Engineer: The target is a bacterial GNAT family N-acetyltransferase, possibly one domain of it, and the binder is a 63-residue minibinder.

Target: MARIRAITADEVRPLRQRILRPHQRESALVYAGDAAPDTLHAGAFEDGELVGIASIFLEPPEYNVTHPAAWRLRGMATLPEYRGKGLGRLLLTACLRHASAEGGRLAWCNARVSAIGFYRRLGFEQLGAVFELPAIGPHVLMERPLQGFSAADRVFMQG

Starting design: SPGDTPEEAVQRRGVTRYFTNVLDFQRSKGHDVTELRRVIDELKAGRDIQAAAAEFMALVRAL

Folding the sequences together gives this model.
């Protein structure tokens, strides 16, 4: 049975390394804003074990670097044996609800091309061309508006 | 920063995060990030957000 809750920056880093950057030391997987009070790190738990992560940060996209209400999704990852079970959707939904409750108007990410369908099903749309990131492959900017999430949804994420 | 409206403080916080992530990426590629770091420090210290953003992006384009 899957459970989503807020976790700490220290808790996300082992899975960031294991799944996203297996050849880097854990300390090299610190993102700007990891310790900030407005940041959410979401964890998916199965049978008491952390099996999936996502983080969302107040951070504008490059095309509008002074946007005051844009939130960046980073570090979406699920252990391979737990993929295909809807955990990514639950993690992303928790992040979007948090950003909306914080006054966010836009959510965005640099999505792997292989994940475009996942993000589209959750209301994201591609903006611009595919670009290559060294060592991690082709990506595309995906974004969605945050209208429709309510402040009441934050209560369920206080964990 | 002293003198920011609440909206400017939120904007400065977000821009600072974006620039820090860009600096880290450029450093990982082996570029000299000294001038990028200077602009980030000036932004944190209260420099006009639009001016800092314009200079930062120009420095990145020059790399």
């Amino acid at each position: 049975m899957a459970r989503i809750r807020a976790i700490t920056a220290d808790e996300v880093r082992p899975l960031r390394q294991r799944i996203l950057r297996p050849h880097q030391r854990e300390s090299a997987l610190v993102y700007a804003g990891d310790a900030a009070p407005d940041t959410l790190h979401a964890g998916a738990f199965e049978d008491g074990e952390l099996v999936g992560i996502a983080s969302i940060f107040l951070e504008p996209p490059e095309y509008n670097v002074t946007h005051p209400a844009a939130w960046r999704l980073r570090g979406m990852a699920t252990l391979p044996e737990y993929r295909g079970k809807g955990l990514g959707r639950l993690l992303l939904t928790a992040c979007l609800r948090h950003a909306s409750a914080e006054g966010g108007r836009l959510a965005w990410c640099n999505a792997r091309v292989s994940a475009i369908g996942f993000y589209r099903r959750l209301g994201f749309e591609q903006l611009g061309a595919v670009f290559e990131l060294p060592a991690i492959g082709p990506h595309v900017l995906m974004e969605r508006p945050l209208q429709g999430f309510s402040a009441a949804d934050r209560v369920f994420m206080q964990g | 920063s002293p003198g920011d409206t609440p909206e400017e403080a939120v904007q400065r916080r977000g821009v600072t995060r974006y620039f820090t992530n860009v600096l880290d990426f450029q450093r990982s590629k082996g570029h000299d990030v000294t001038e990028l770091r200077r602009v980030i420090d000036e932004l944190k210290a209260g420099r006009d957000i639009q001016a800092a953003a314009a200079e930062f992006m120009a420095l990145v384009r020059a790399l």

Where do they meet?

Analyst: The binder's first and third helices face a site made mostly of loops, including the target's Asp38 and Thr66, with Leu58 on a strand. All structures and outcomes here are computed, not measured.

Engineer: How should the R13Y+A53M variant rank against the start?

Analyst: Far below it, with no reliable pose predicted. Binder Arg13 forms a salt bridge with target Asp38 that tyrosine cannot make, while methionine adds bulk near target Val65 and Thr66. Either replacement could be responsible.

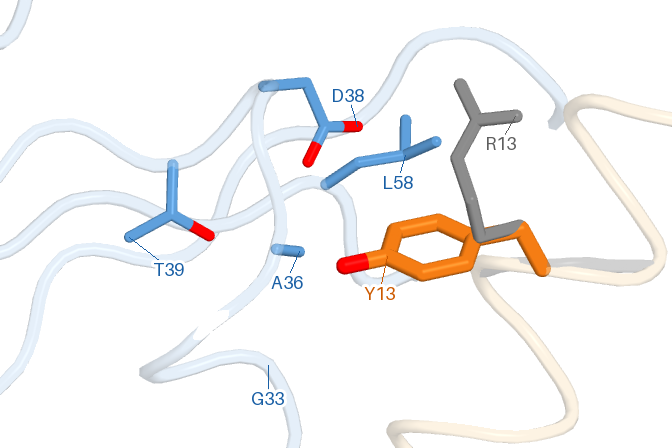
R13Y on the earlier pose near target Asp38 and Leu58, with the old side chain gray, the new orange and target residues blue. Dashes in these pictures mark polar contacts in a single prediction; only those that persist from model to model count as bonds in the text.

Engineer: Would N21R bind better or worse than the start?

Analyst: Better, in the prediction, making it the best design so far. Binder Asn21 hydrogen-bonds to target Glu59 and Arg74. In a shifted pose, arginine instead lies against target Ala36 and Leu58 and pairs with Asp38, whose negative charge probably suits it. Binder Arg13 gives up its own bridge to that aspartate.

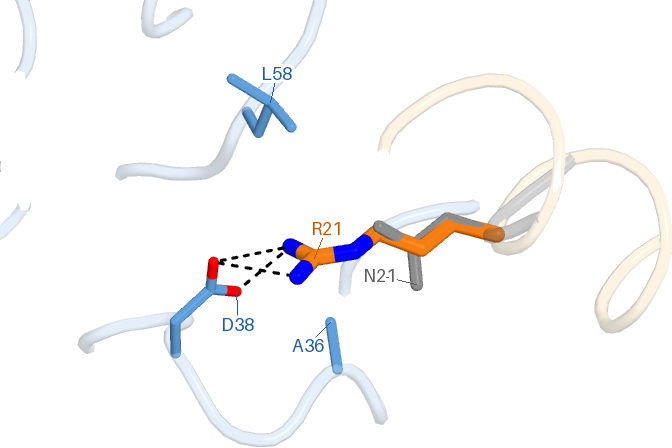
N21R beside target Ala36, Asp38 and Leu58, with the old binder overlaid on the new pose.

Engineer: Does adding G14R impair binding?

Analyst: Yes, predicted binding suffers. Binder Gly14 only grazes target Leu58 and Pro68. Arginine rests on Pro68 and hydrogen-bonds to its backbone, but binder Val10 loses that proline. A charged group may fit this largely nonpolar spot poorly.

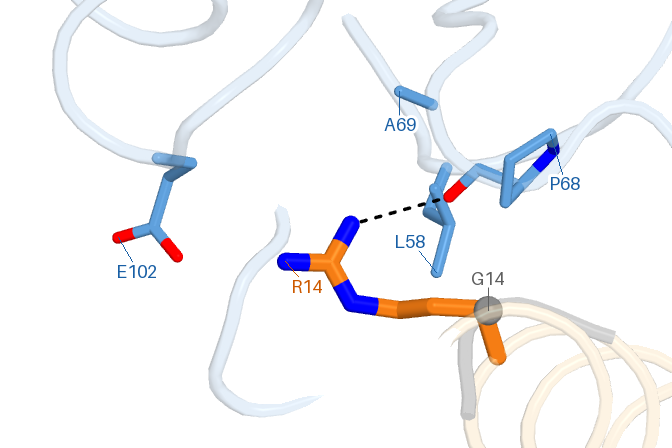
G14R near target Leu58, Pro68, Ala69 and Glu102.

Engineer: Would Q11N be a stronger or weaker candidate?

Analyst: Much weaker, the prediction suggests. Binder Gln11 hydrogen-bonds to both the backbone and side chain of target Thr66. Asparagine, one carbon shorter, only touches target Pro68, so the amide apparently needs glutamine's reach.

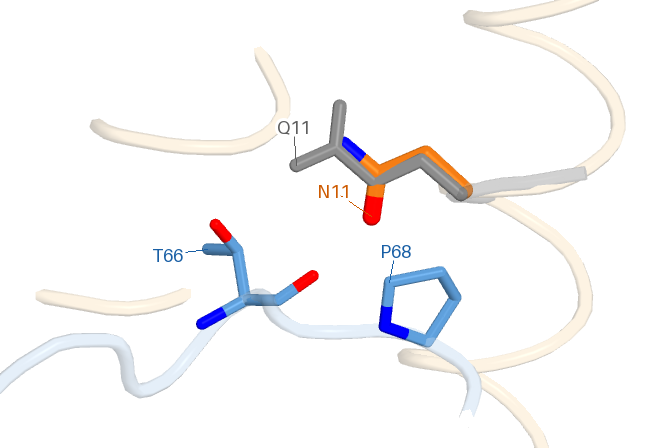
Q11N near target Thr66 and Pro68.

Engineer: Where does R17E+F19V rank?

Analyst: Far below the best design so far, without a dependable computed pose. Binder Arg17 bridges to target Asp38 and Glu102, and glutamate would likely repel both. Binder Phe19 hardly meets target Val65, though its replacement may also contribute.

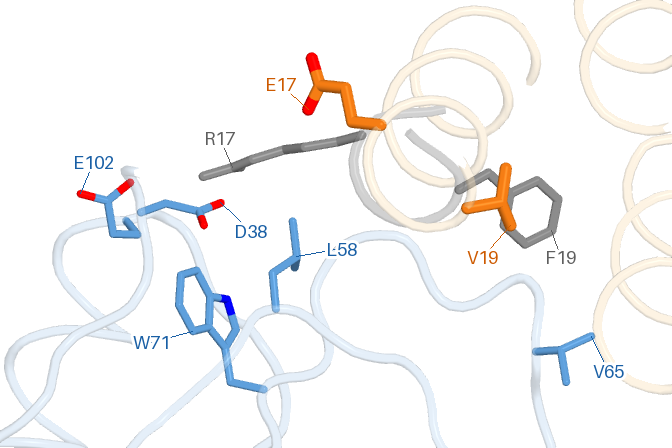
R17E+F19V with target Asp38, Leu58, Val65 and Glu102.

Engineer: Would R17N+Q50H bind better or worse?

Analyst: Far worse, as modelled. Asparagine loses both of Arg17's salt bridges and keeps no lasting target contact. In helix 3, histidine still touches target Thr66 but lacks binder Gln50's hydrogen bond. Both losses may matter.

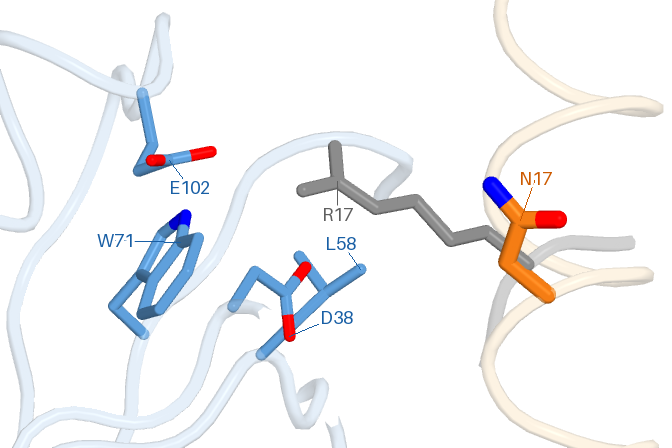
R17N near target Asp38, Leu58 and Glu102.

Engineer: Does E8Q+R21N impair binding?

Analyst: Yes, it is predicted to. Binder position 8 has no lasting contact either way. Restoring Asn21 shifts the pose, trading its Asp38 salt bridge for hydrogen bonds to target Ala32, Glu59 and Arg74, while binder Gln11 loses one bond to Thr66. This fits the earlier preference for arginine over asparagine.

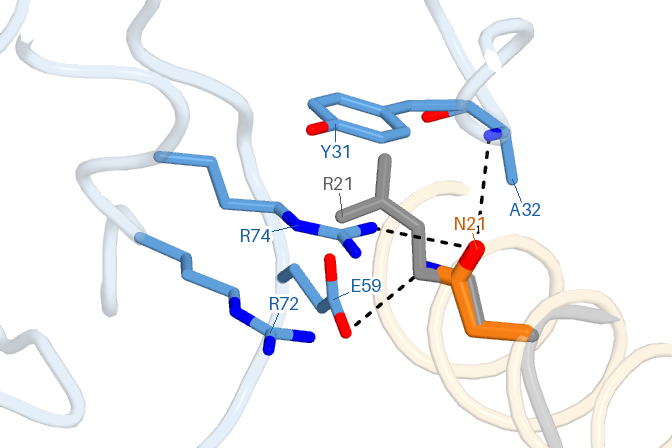
R21N near target Ala32, Glu59 and Arg74, with the old binder overlaid on the new pose.

Engineer: Is I49T+A53L a stronger or weaker candidate?

Analyst: Far weaker, it seems, with no trustworthy pose predicted. Binder Ile49 rests on target Thr66, and Ala53 skims Val65 and Thr66. Leucine might crowd that loop, but its effect cannot be separated from threonine's.

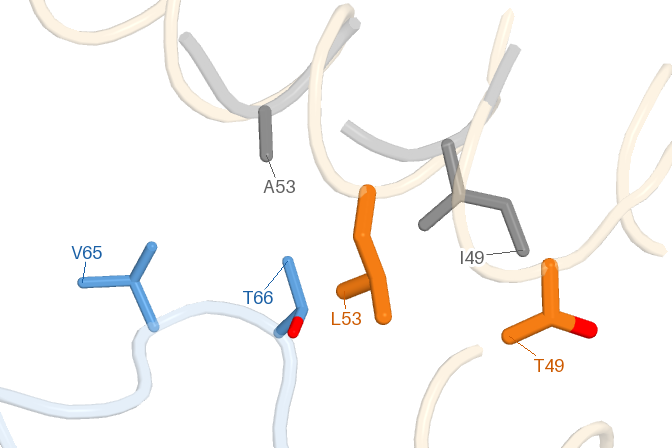
I49T+A53L beside target Val65 and Thr66.

Engineer: How should Q11E+A53K rank?

Analyst: Far below the best design so far, and its computed pose is uncertain. Glutamate lacks the amide hydrogens that binder Gln11 can donate to target Thr66, and lysine puts bulk and charge beside the same loop. Either could be costly.

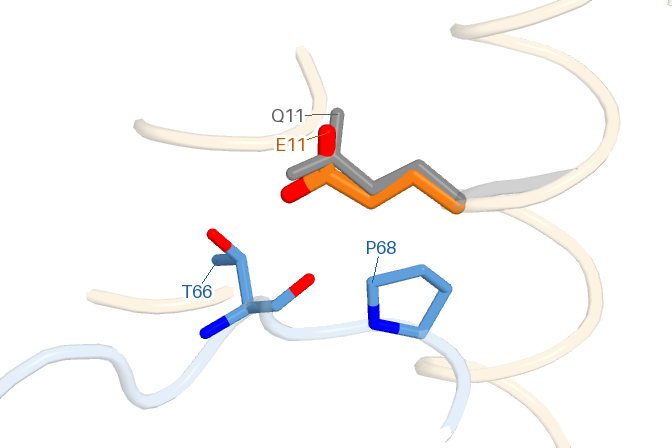
Q11E on the earlier pose, near target Thr66 and Pro68.

Engineer: Would R21F+I49S bind better or worse?

Analyst: Far worse by prediction, with no settled pose. Phenylalanine cannot replace binder Arg21's polar contact with target Asp38, and serine offers target Thr66 less surface than isoleucine does. Their shares are unclear.

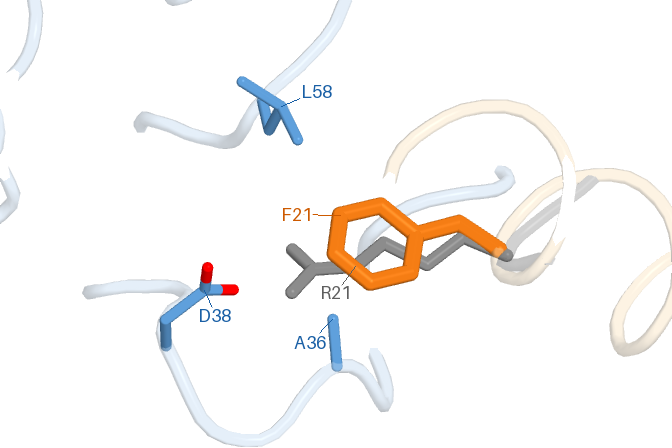
R21F on the earlier pose, near target Ala36, Asp38 and Leu58.

Engineer: Does G14Y+F19M impair binding?

Analyst: Yes, modelled binding is weaker. Unlike glycine, tyrosine covers target Leu58, Pro68 and Ala69 and hydrogen-bonds to the Glu102 backbone. Methionine loses the faint touch on target Val65, and binder Val10 leaves Pro68. These contacts don't readily explain the decline.

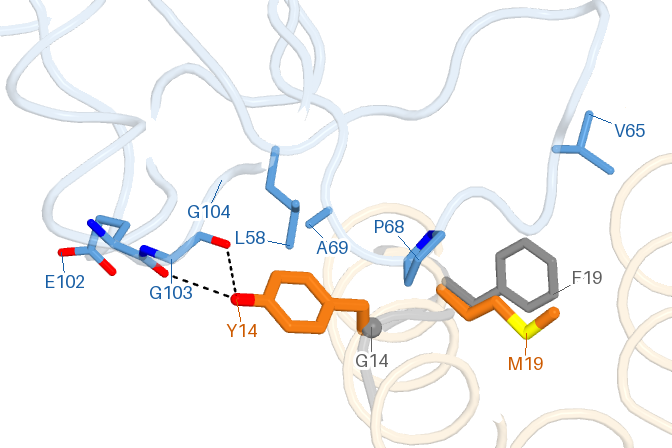
G14Y+F19M with target Leu58, Val65, Pro68, Ala69 and Glu102.

Engineer: Is G14W+Q50E a stronger or weaker candidate?

Analyst: Stronger, the prediction suggests, and it becomes the best design so far. Tryptophan spreads across target Leu58, Pro68, Ala69, Trp71 and Gly103, although binder Val10 again leaves Pro68. Glutamate keeps glutamine's hydrogen bond to target Thr66. The broad ring plausibly fills this patch better than tyrosine, but neither replacement appears alone.

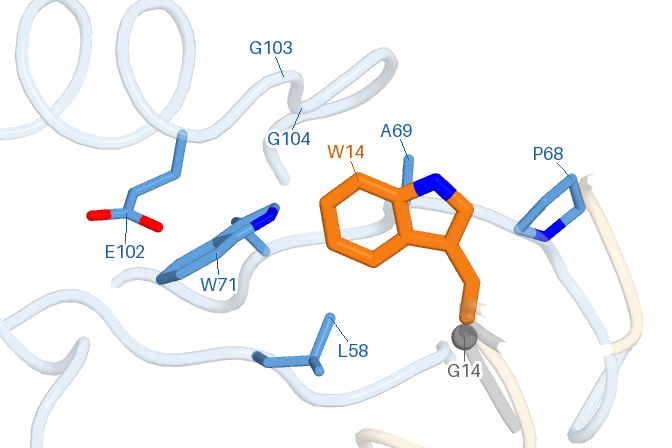
G14W among target Leu58, Pro68, Ala69, Trp71 and Gly103.

Engineer: On that design, where does E50D rank?

Analyst: About level in the prediction, so Glu50 stays. The shorter aspartate loses the hydrogen bond and only brushes target Thr66, suggesting that this bond is dispensable here.

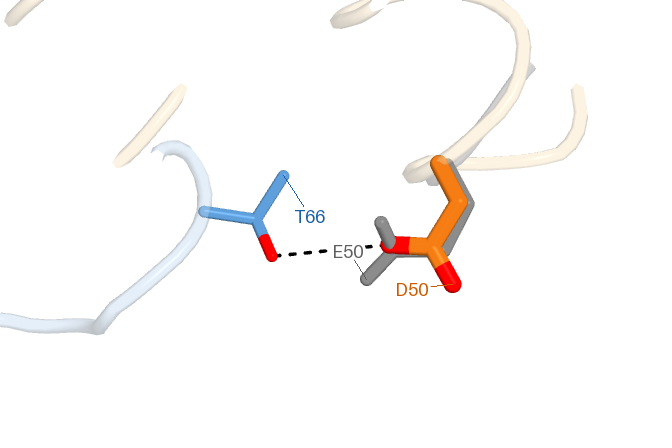
E50D beside target Thr66.

Engineer: Would I49Y bind better or worse?

Analyst: Far worse, as computed. Tyrosine touches target Thr66 just as isoleucine does, and binder Gln11 gains contact with target Pro68. The ring may be too bulky, but the contacts leave the drop unexplained.

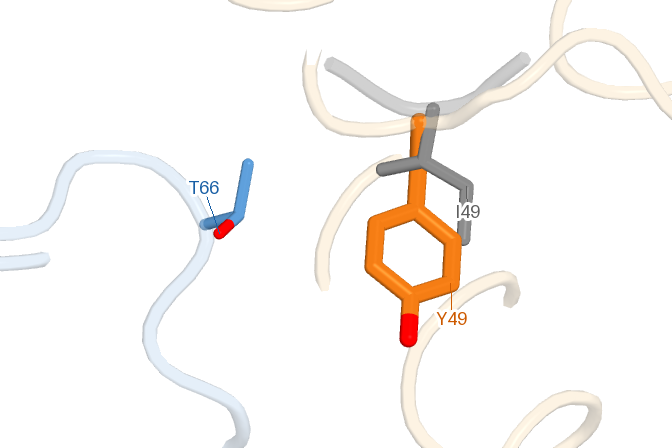
I49Y beside target Thr66.

Engineer: Does R21E impair binding?

Analyst: Yes, predicted binding falls sharply, leaving no credible pose. Binder Arg21 lies against target Ala36 and Pro37 and pairs with Asp38. Reversing its charge probably turns that attraction into repulsion.

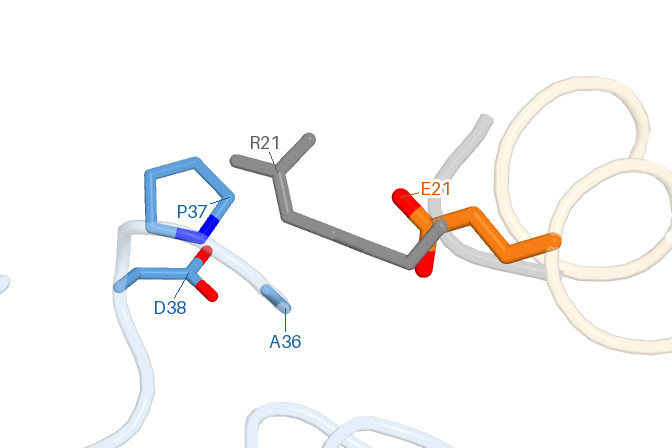
R21E near target Ala36, Pro37 and Asp38.

Engineer: Is R21H+I49T a stronger or weaker candidate?

Analyst: Stronger by prediction, so both replacements are kept. Histidine swaps the salt bridge for a hydrogen bond to target Asp38 and nestles against Ala36, Pro37 and Leu58. Threonine maintains contact with target Thr66, and binder Arg17 gains packing against Asp38. Neither replacement can take sole credit, but Thr49 is evidently tolerated here, which casts suspicion on A53L in the earlier pair.

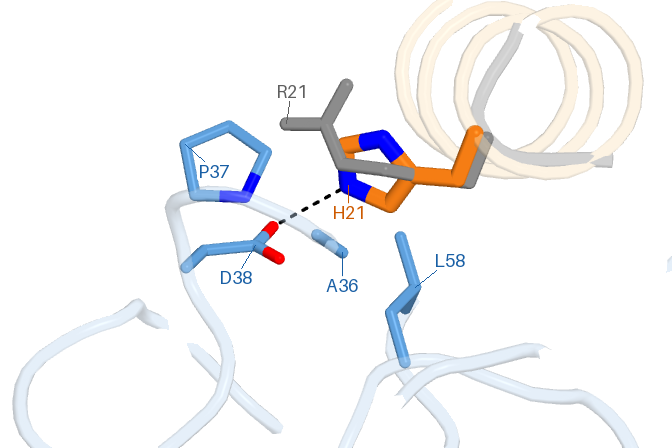
R21H beside target Ala36, Pro37, Asp38 and Leu58.

Engineer: Which design is best overall?

Analyst: That one, carrying G14W+N21H+I49T+Q50E relative to the start. It is predicted to bind far better, with a confidently modelled interface.

Final design: SPGDTPEEAVQRRWVTRYFTHVLDFQRSKGHDVTELRRVIDELKAGRDTEAAAAEFMALVRAL

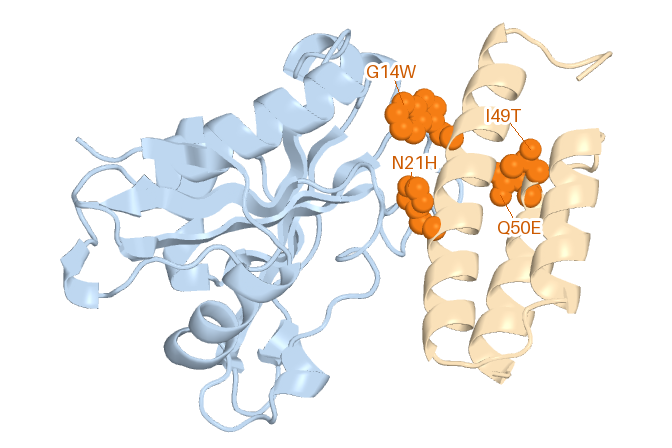
The final complex, with the target pale blue, the binder pale orange and side chains that differ from the start as orange spheres.

Engineer: What does this target want from a binder?

Analyst: The predictions favor an interface carried mainly by helix 1. That means glutamine at binder position 11 to reach target Thr66, tryptophan at 14 over the Leu58, Pro68 and Trp71 patch, and arginine at 17 between Asp38 and Glu102. At 21 they favor histidine or arginine, both able to donate a hydrogen bond to Asp38. In helix 3, threonine or isoleucine suits 49, and either glutamate or aspartate serves at 50.

They disfavor acidic side chains facing target Asp38, a shorter amide at 11, arginine at 14 and tyrosine at 49. Keeping alanine at 53 looks prudent, although larger residues there appear only alongside other replacements.